# Reading a nanobody interface with gamma-glutamylcyclotransferase

The target is a gamma-glutamylcyclotransferase from the fungal family Omphalotaceae. Its site is largely helical and rich in arginine, with aromatic side chains among the charges and loops alongside.

Target sequence: MSTSVTSPTLYFGYGSNIWRNQMERRCPESKFIGVGLLKDWRWFLNERGVANIANSEGNEVYGFIYELNARDEATLDRFEGAPDIYQKVYDVPVKVTVRSGKGPIDEGEIVNTMVYVDHEKVKDGKIREEYIARLHFAMEDGIKEGIPKEYFDKYFSPFVPSQV

Starting nanobody (VHH) sequence: EVQLVESGGGTVQPGGSLRLSCEVSGTDFYLFLMGWDRQAPGKQRELVATITDTGDINYADSVKGRFAISRDKDKNTVYLEMNNLKPEDTAVYYCDVELYLRRSRGLFSSWGQGTQVTVSS

Predicted starting complex, target first:
Amino acid sequence: MSTSVTSPTLYFGYGSNIWRNQMERRCPESKFIGVGLLKDWRWFLNERGVANIANSEGNEVYGFIYELNARDEATLDRFEGAPDIYQKVYDVPVKVTVRSGKGPIDEGEIVNTMVYVDHEKVKDGKIREEYIARLHFAMEDGIKEGIPKEYFDKYFSPFVPSQV
Amino acid sequence: EVQLVESGGGTVQPGGSLRLSCEVSGTDFYLFLMGWDRQAPGKQRELVATITDTGDINYADSVKGRFAISRDKDKNTVYLEMNNLKPEDTAVYYCDVELYLRRSRGLFSSWGQGTQVTVSS
Repeated sequence: MSTSVTSPTLYFGYGSNIWRNQMERRCPESKFIGVGLLKDWRWFLNERGVANIANSEGNEVYGFIYELNARDEATLDRFEGAPDIYQKVYDVPVKVTVRSGKGPIDEGEIVNTMVYVDHEKVKDGKIREEYIARLHFAMEDGIKEGIPKEYFDKYFSPFVPSQV
Repeated sequence: EVQLVESGGGTVQPGGSLRLSCEVSGTDFYLFLMGWDRQAPGKQRELVATITDTGDINYADSVKGRFAISRDKDKNTVYLEMNNLKPEDTAVYYCDVELYLRRSRGLFSSWGQGTQVTVSS
């Protein structure tokens, strides 16, 4: 009797992993599903100077949905420092607002995702210098794939310096 | 604090070869992944090759069979052997790393200043 591998995980990335080059590097077998919208959460930079989210009625978070196999999820956990830095939150409902490519998930569908959240560092903080360029690459990819530019203007711009 | 130094770039004729290297130095870090990106003028930065701390290797389709990535764990150095070079390989090549800084207890992505590779007759 063979032991089956765990089912693929739908991962919702809301920070620098919106930069698809970075995500391809970290998770080479990941599949880009499309753009997701998470309602009643707020995007911010925390005390570590990196992206975080927290429950916040009336706010919203856009990001990318990726499908991960078990190998890439294990690797991503290492990159995210889970569980010590970020903790995994499961069954987070995200609406697919833009579907990339073909597959069984439809545009408009709400899917249960895994998300990395820092439950300890939840206060607004100053962006780490090295993170600035990565978030600008991420914003470019986000807009290209269909995240509204107005979302970044509203939620990222207060934290992320313009590129010179 | 981590520094990356690329070397080995230059100008070569079509069909030629180059070997890039990138040494990572600094204090109290652990390298999860090392790799190479490239960016040609007017184009998006693209992944070329990666190698993980466990030895897993991935290549972009455009370079498979022509490029080879390797690492020396003792020297924290990654290499890119580039063979059968074509004009479309002309770009700035960046060494990229994904690392954990133990004192900061933080995960970082970092890249070097880049090294120019030019393929022209």

Numbering runs sequentially along each chain and follows no antibody scheme. Every structure and every effect on binding described here comes from computation, with nothing measured in the laboratory.

At the start, binder D37, D96 and E98 form salt bridges with target R25, while binder D53 and D56 pair with target R78 and R71, respectively. Each variant adds mutations to the reference, the best nanobody so far.

## 1. N58L + E98D

What happens when CDR2 trades an amide for leucine and a CDR3 acid is shortened?

N58L + E98D is predicted to weaken binding greatly. In the reference, binder N58 lies against target P28, and binder E98 bridges target R25 and R26 while touching F79. The variant cannot be placed reliably. Aspartate may be too short for those arginines, though either mutation could be responsible.

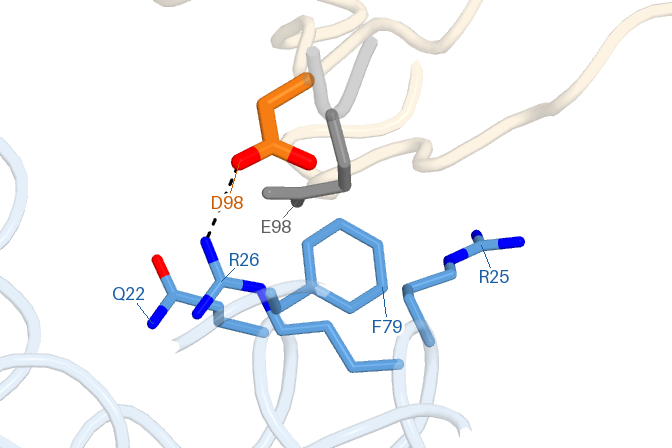
E98D is shown with the old side chain in gray, the new one in orange, and target Q22, R25, R26 and F79 in blue. In every panel, a dashed line is a polar contact in that particular model; the description keeps to bonds found in a majority of the models.

## 2. S109D

How does an added CDR3 acid fare near target arginines?

A large predicted weakening of binding follows S109D. Binder S109 hydrogen-bonds to target R26 and rests against R134, but the aspartate variant has no dependable pose to explain the loss. Nearby positive charge is apparently not enough to make an acid fit.

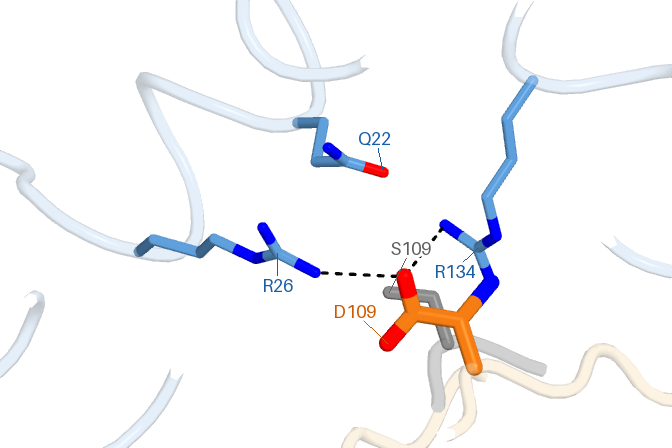
S109D appears with target Q22, R26 and R134.

## 3. G106R + S109L

What comes of enlarging two small CDR3 residues?

G106R + S109L is expected to weaken binding sharply. Binder G106 has no consistent partner, whereas leucine at 109 removes the hydroxyl that bonds to target R26. The new contacts are uncertain. An extra arginine may be unwelcome at this positive site, but the two effects cannot be separated.

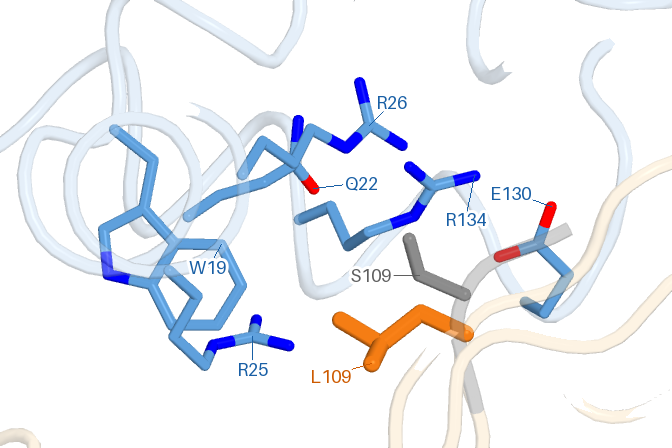
S109L is drawn among target W19, Q22, R25, R26, E130 and R134.

## 4. D53T

Can threonine stand in for an aspartate in CDR2?

D53T alone is predicted to weaken binding severely. Binder D53 forms a salt bridge with target R78, which neutral threonine cannot reproduce. The variant finds no convincing placement, suggesting that this charge pair helps anchor the nanobody.

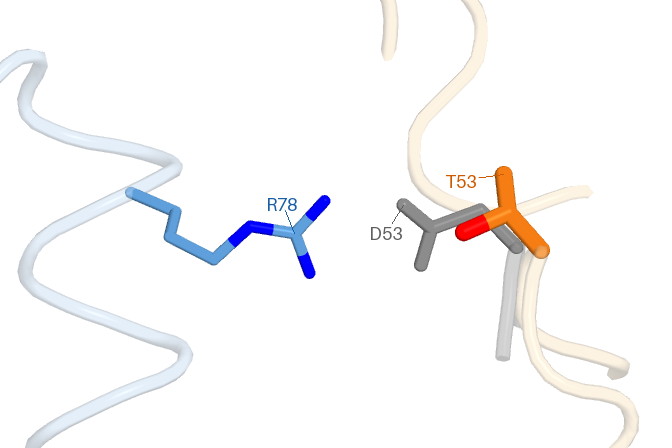
D53T, laid onto the reference pose, is shown with target R78.

## 5. D53Y + E98Q

What if tyrosine and glutamine replace acids in CDR2 and CDR3?

With D53Y + E98Q, binding is predicted to weaken greatly. The binder gives up charges that pair with target R78, R25 and R26, and its pose becomes uncertain. This agrees with D53T, although the share due to E98Q is unknown.

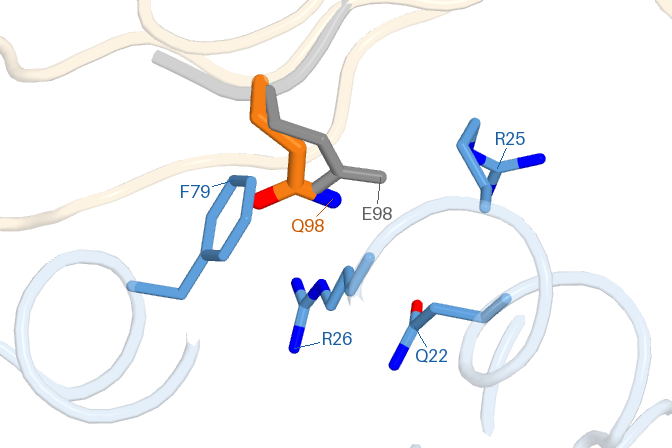
E98Q is overlaid on the reference pose beside target Q22, R25, R26 and F79.

## 6. F32L + D56H

How do a CDR1 leucine and a CDR2 histidine affect the interface?

F32L + D56H weakens predicted binding by a wide margin. The ring of binder F32 normally lies against target R78 and F79, and binder D56 pairs with target R71. Histidine is mostly neutral, so losing that salt bridge is a plausible cause, but no trustworthy pose confirms it.

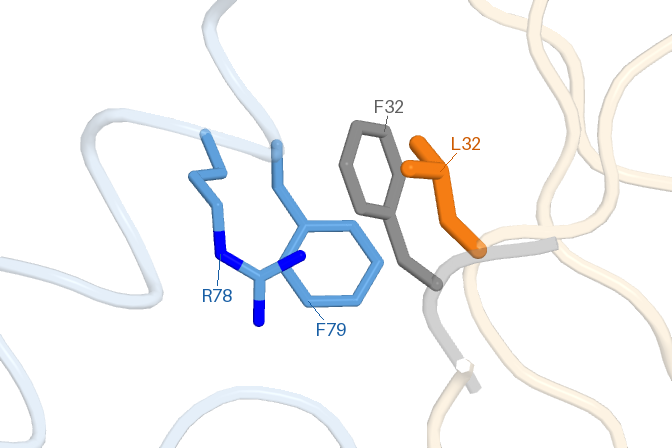
F32L appears beside target R78 and F79.

## 7. F32M + L107P

What follows from methionine in CDR1 and proline in CDR3?

F32M + L107P is predicted to strengthen binding and becomes the reference. Binder M32 keeps the contacts with target R78 and F79. Binder P107 retains leucine's contact with target F79 and backbone hydrogen bond to R128, and also reaches E80 and I85. Backbone hydrogen bonds appear from binder S104 to target R48 and from binder R105 to target R128. Proline may steady a useful loop shape, though neither mutation is tested alone.

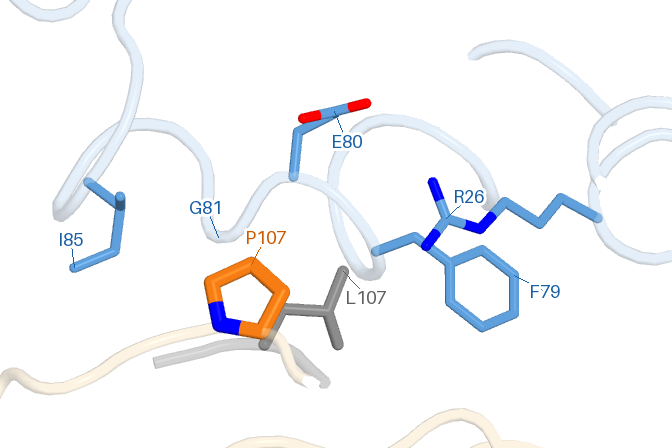
L107P is shown with target R26, F79, E80, G81 and I85.

## 8. L33Y + N58F

How are aromatic rings received at these CDR1 and CDR2 positions?

Binding is expected to weaken drastically with L33Y + N58F. Binder L33 nestles against target R25 and F79, while binder N58 only grazes target P28. Tyrosine might crowd the space that leucine fills, but without a reliable pose the cause stays open.

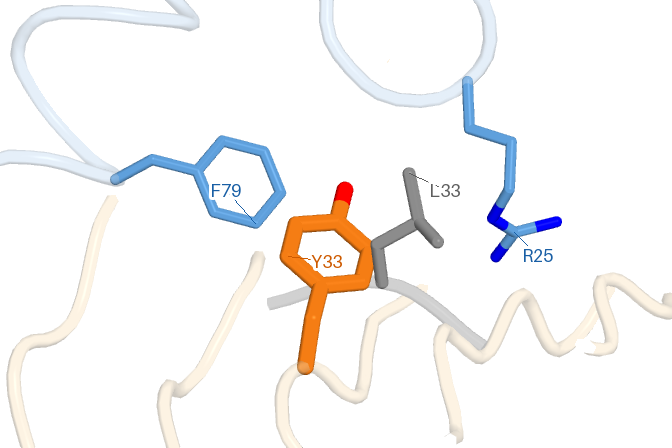
L33Y is drawn with target R25 and F79.

## 9. G106L + S109F

What do leucine and phenylalanine do in place of CDR3's glycine and serine?

G106L + S109F is predicted to strengthen binding, and both mutations are carried forward. Where binder G106 merely brushes target I85, L106 meets target V50, E80, I85 and Y86. Binder F109 gives up serine's hydrogen bond to target R26, keeps R134, and adds W19, R25 and a backbone hydrogen bond to E130.

Binder Y100 also gains a hydrogen bond to the target R78 backbone. The added burial plausibly outweighs the losses, which include binder E98's salt bridge to target R25 and binder S104's bond to target R48.

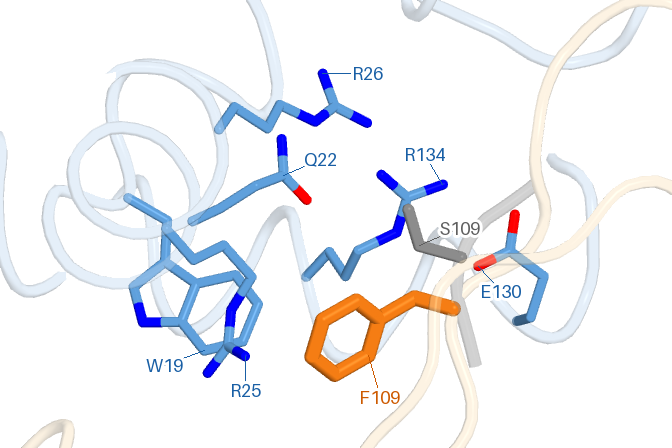
S109F appears among target W19, Q22, R25, R26, E130 and R134.

## 10. F109Y

Does a hydroxyl on this CDR3 ring matter?

F109Y strengthens predicted binding, giving a new reference. Tyrosine keeps the same contacts with target W19, R25, R134 and E130. Meanwhile, target R25 regains its salt bridge with binder E98 and loses the one with binder D37. A more polar ring may suit these charged surroundings, but the contacts do not clearly explain the gain.

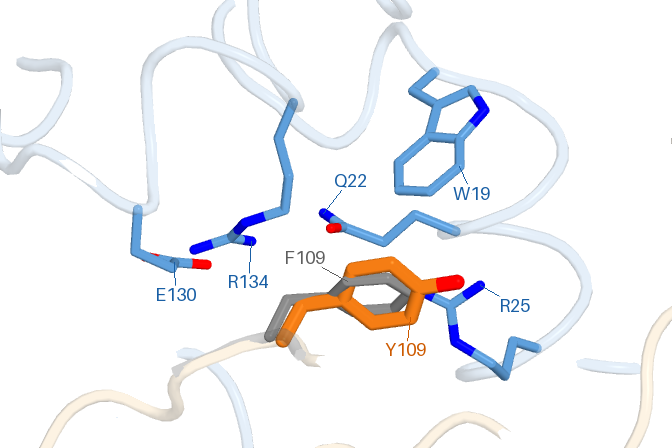
F109Y is shown with target W19, Q22, R25, E130 and R134.

## 11. L33F + D96E

What results from enlarging a CDR1 hydrophobe and a CDR3 acid?

L33F + D96E is predicted to weaken binding greatly. Binder F33 still touches target R25 and F79, and binder E96 still pairs with target R25. Binder R105 loses its packing against target D84, which hardly accounts for so large a change. Crowding around target R25 is one possible reading.

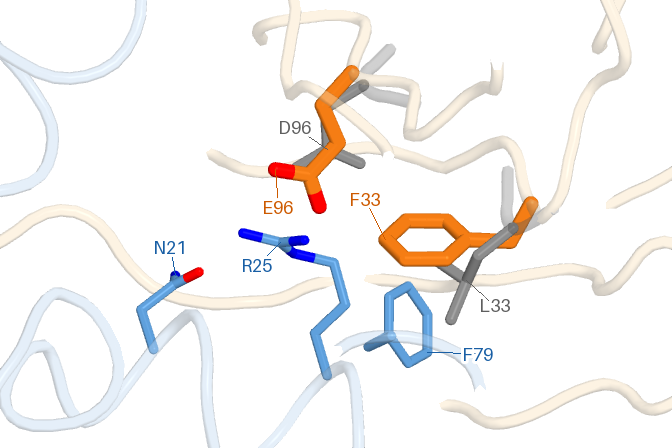
L33F + D96E is drawn with target N21, R25 and F79.

## 12. D96P + Y100P

How does CDR3 respond to two further prolines?

A steep weakening of binding is predicted for D96P + Y100P. Binder P96 touches target R25 without the salt bridge, and binder P100 loses tyrosine's hydrogen bond to the target R78 backbone. Binder L106, F108 and Y109 also shed contacts. Despite gains by framework residues, the prolines seem to distort the loop.

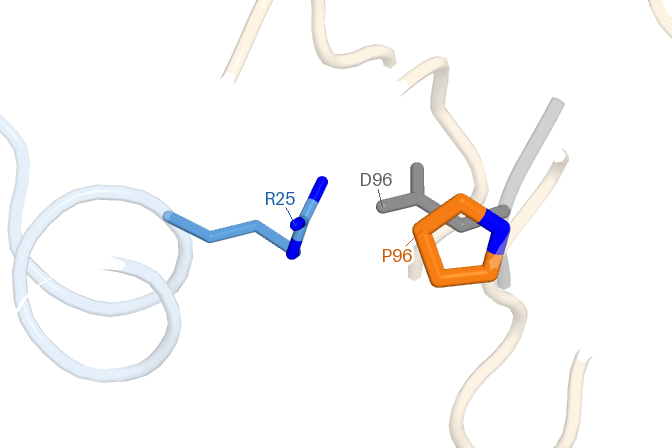
D96P appears next to target R25.

## 13. R105F + Y109E

What if CDR3 loses a positive charge and gains a negative one?

R105F + Y109E is expected to weaken binding severely. Binder F105 keeps contact with target I85 but loses arginine's salt bridge to D84. Binder E109 stays against target W19 and R134 and pairs with R25, while binder E98 loses its own bridge to that arginine. The acids may be competing, leaving little to repay the loss of tyrosine's ring.

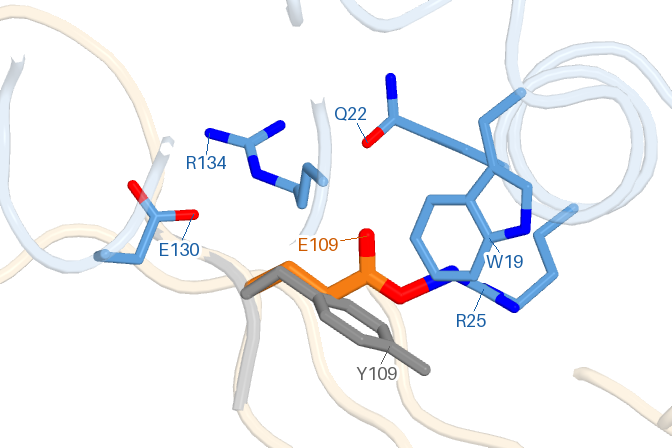
Y109E is shown among target W19, Q22, R25, E130 and R134.

## 14. L106M

Are leucine and methionine interchangeable at this CDR3 position?

L106M is predicted to weaken binding. Methionine keeps target I85 and reaches R48, but leaves V50, E80 and Y86. Binder Y100 loses its hydrogen bond, and binder R105 its packing against target D84 and I85. Branched leucine probably fits this patch better than the flexible, unbranched methionine.

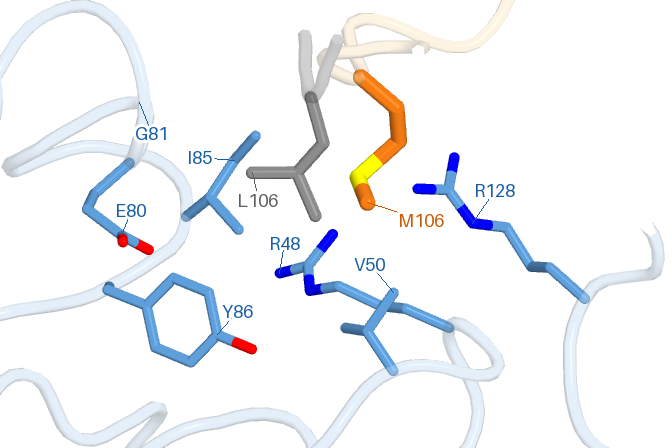
L106M is drawn with target R48, V50, E80, I85 and Y86.

## 15. Y100K + Y109R

What happens when two CDR3 tyrosines become basic residues?

Predicted binding weakens with Y100K + Y109R. Binder K100 only skims target R78, losing the hydrogen bond. Binder R109 preserves tyrosine's contacts and adds a hydrogen bond to target N21, but puts positive charge beside target R25, which switches a salt bridge from binder E98 to D37. Repulsion and the lost bond may both contribute.

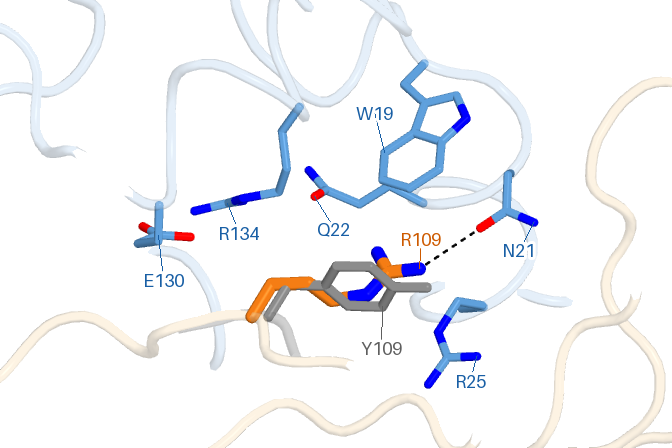
Y109R appears with target W19, N21, R25, E130 and R134.

## 16. L106M + Y109T

How does methionine at 106 behave alongside threonine at 109?

L106M + Y109T is predicted to weaken binding. Binder M106 again withdraws from target V50, E80 and Y86. Binder T109 hydrogen-bonds to target R26 and touches R134, as serine does, but lacks the ring's contacts with W19 and R25. Since L106M is unfavorable alone, threonine's own effect is unclear.

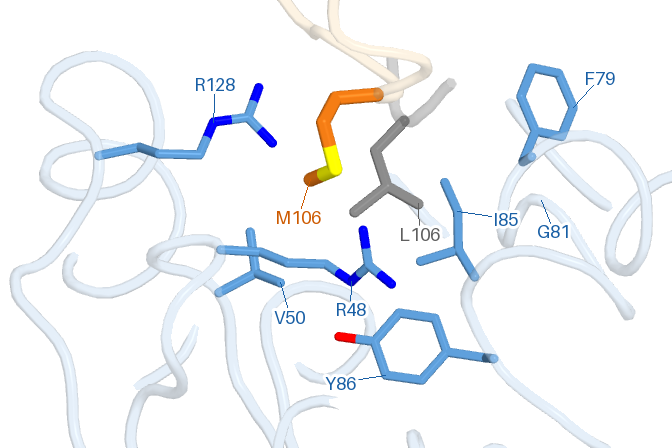
L106M is shown beside target R48, V50, F79, I85 and Y86.

## 17. R105G + F108Y

What is the effect of removing one CDR3 side chain and adding a hydroxyl to another?

R105G + F108Y leaves predicted binding about the same, so the reference stands. Binder G105 loses the salt bridge to target D84 and only brushes G81 and I85. Binder Y108 lies against target R128 and E130, as phenylalanine does. The bridge appears dispensable, unless tyrosine compensates for it.

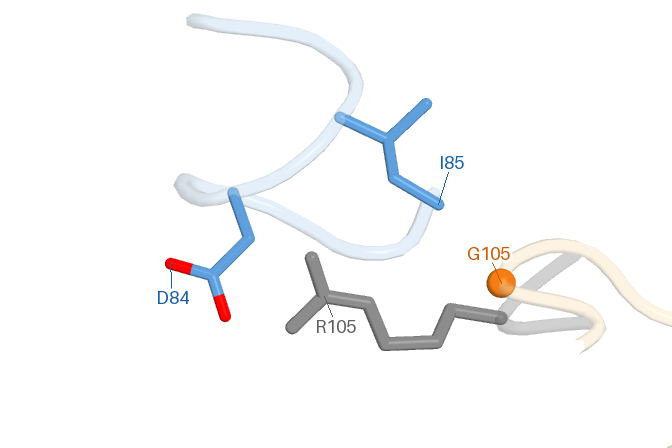
R105G is drawn with target D84 and I85.

## 18. L106E + F108Y

What does glutamate at 106 do together with tyrosine at 108?

Binding is predicted to hold roughly steady with L106E + F108Y, and the reference is kept. Binder E106 exchanges leucine's packing for salt bridges with target R48 and R128, while binder Y108 retains only target E130. Binder Y100 and R105 lose their bonds to target R78 and D84. The new charge pairs may offset these losses.

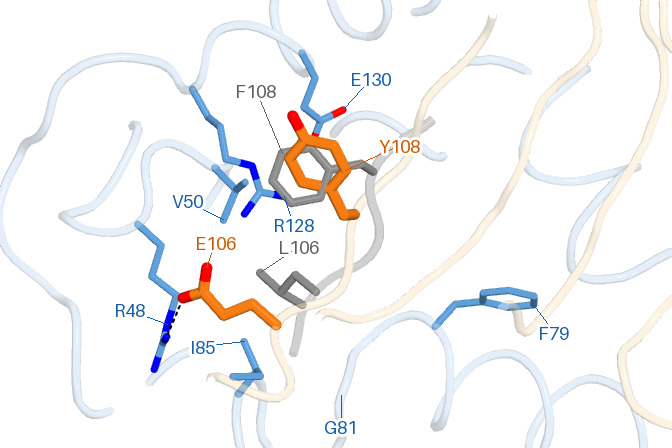
L106E + F108Y appears with target R48, V50, I85, R128 and E130.

## What the target favors

The best design is variant 10, which carries F32M + G106L + L107P + S109Y and is predicted to bind far more strongly than the starting nanobody.

Final sequence: EVQLVESGGGTVQPGGSLRLSCEVSGTDFYLMLMGWDRQAPGKQRELVATITDTGDINYADSVKGRFAISRDKDKNTVYLEMNNLKPEDTAVYYCDVELYLRRSRLPFYSWGQGTQVTVSS

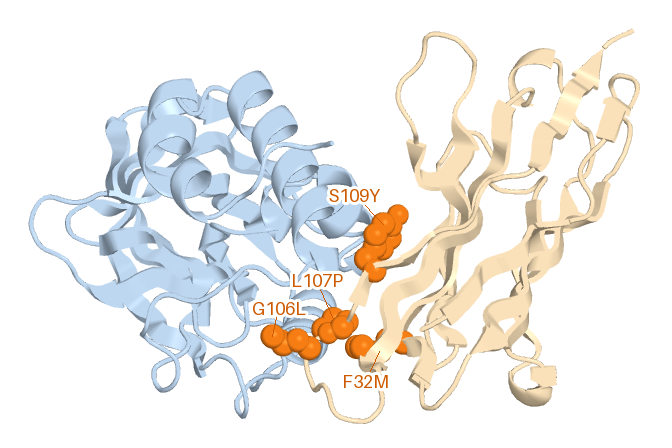
The whole final complex shows the target in pale blue and the binder in pale orange, with side chains that differ from the start as orange spheres.

The predictions favor well-placed acids facing the target's arginines: binder D53 with target R78, binder D56 with target R71, binder D96 with target R25, and binder E98 with target R25 and R26. Only D53 is tested alone, so support for the others is less direct.

They also favor medium-sized hydrophobic residues, binder M32 and L33, around target F79. In CDR3, binder P107 meets the same ring, and binder F108 rests against target R128 and E130. Position 109 does best with an aromatic ring against target W19, R25 and R134, with tyrosine ahead of phenylalanine. At 106, leucine suits the target patch of V50, I85 and Y86, although glutamate reaching nearby arginines does about as well alongside F108Y. Binder R105 appears less important.

The predictions argue against removing the charge at binder 53, placing an acid at 109 or using methionine at 106. Paired mutations also cast doubt on rings at 33, arginine at 109, replacing Y100, and resizing or neutralizing the acids at 96 and 98. Even at this arginine-rich site, the favored charges are those whose position and reach fit their partners.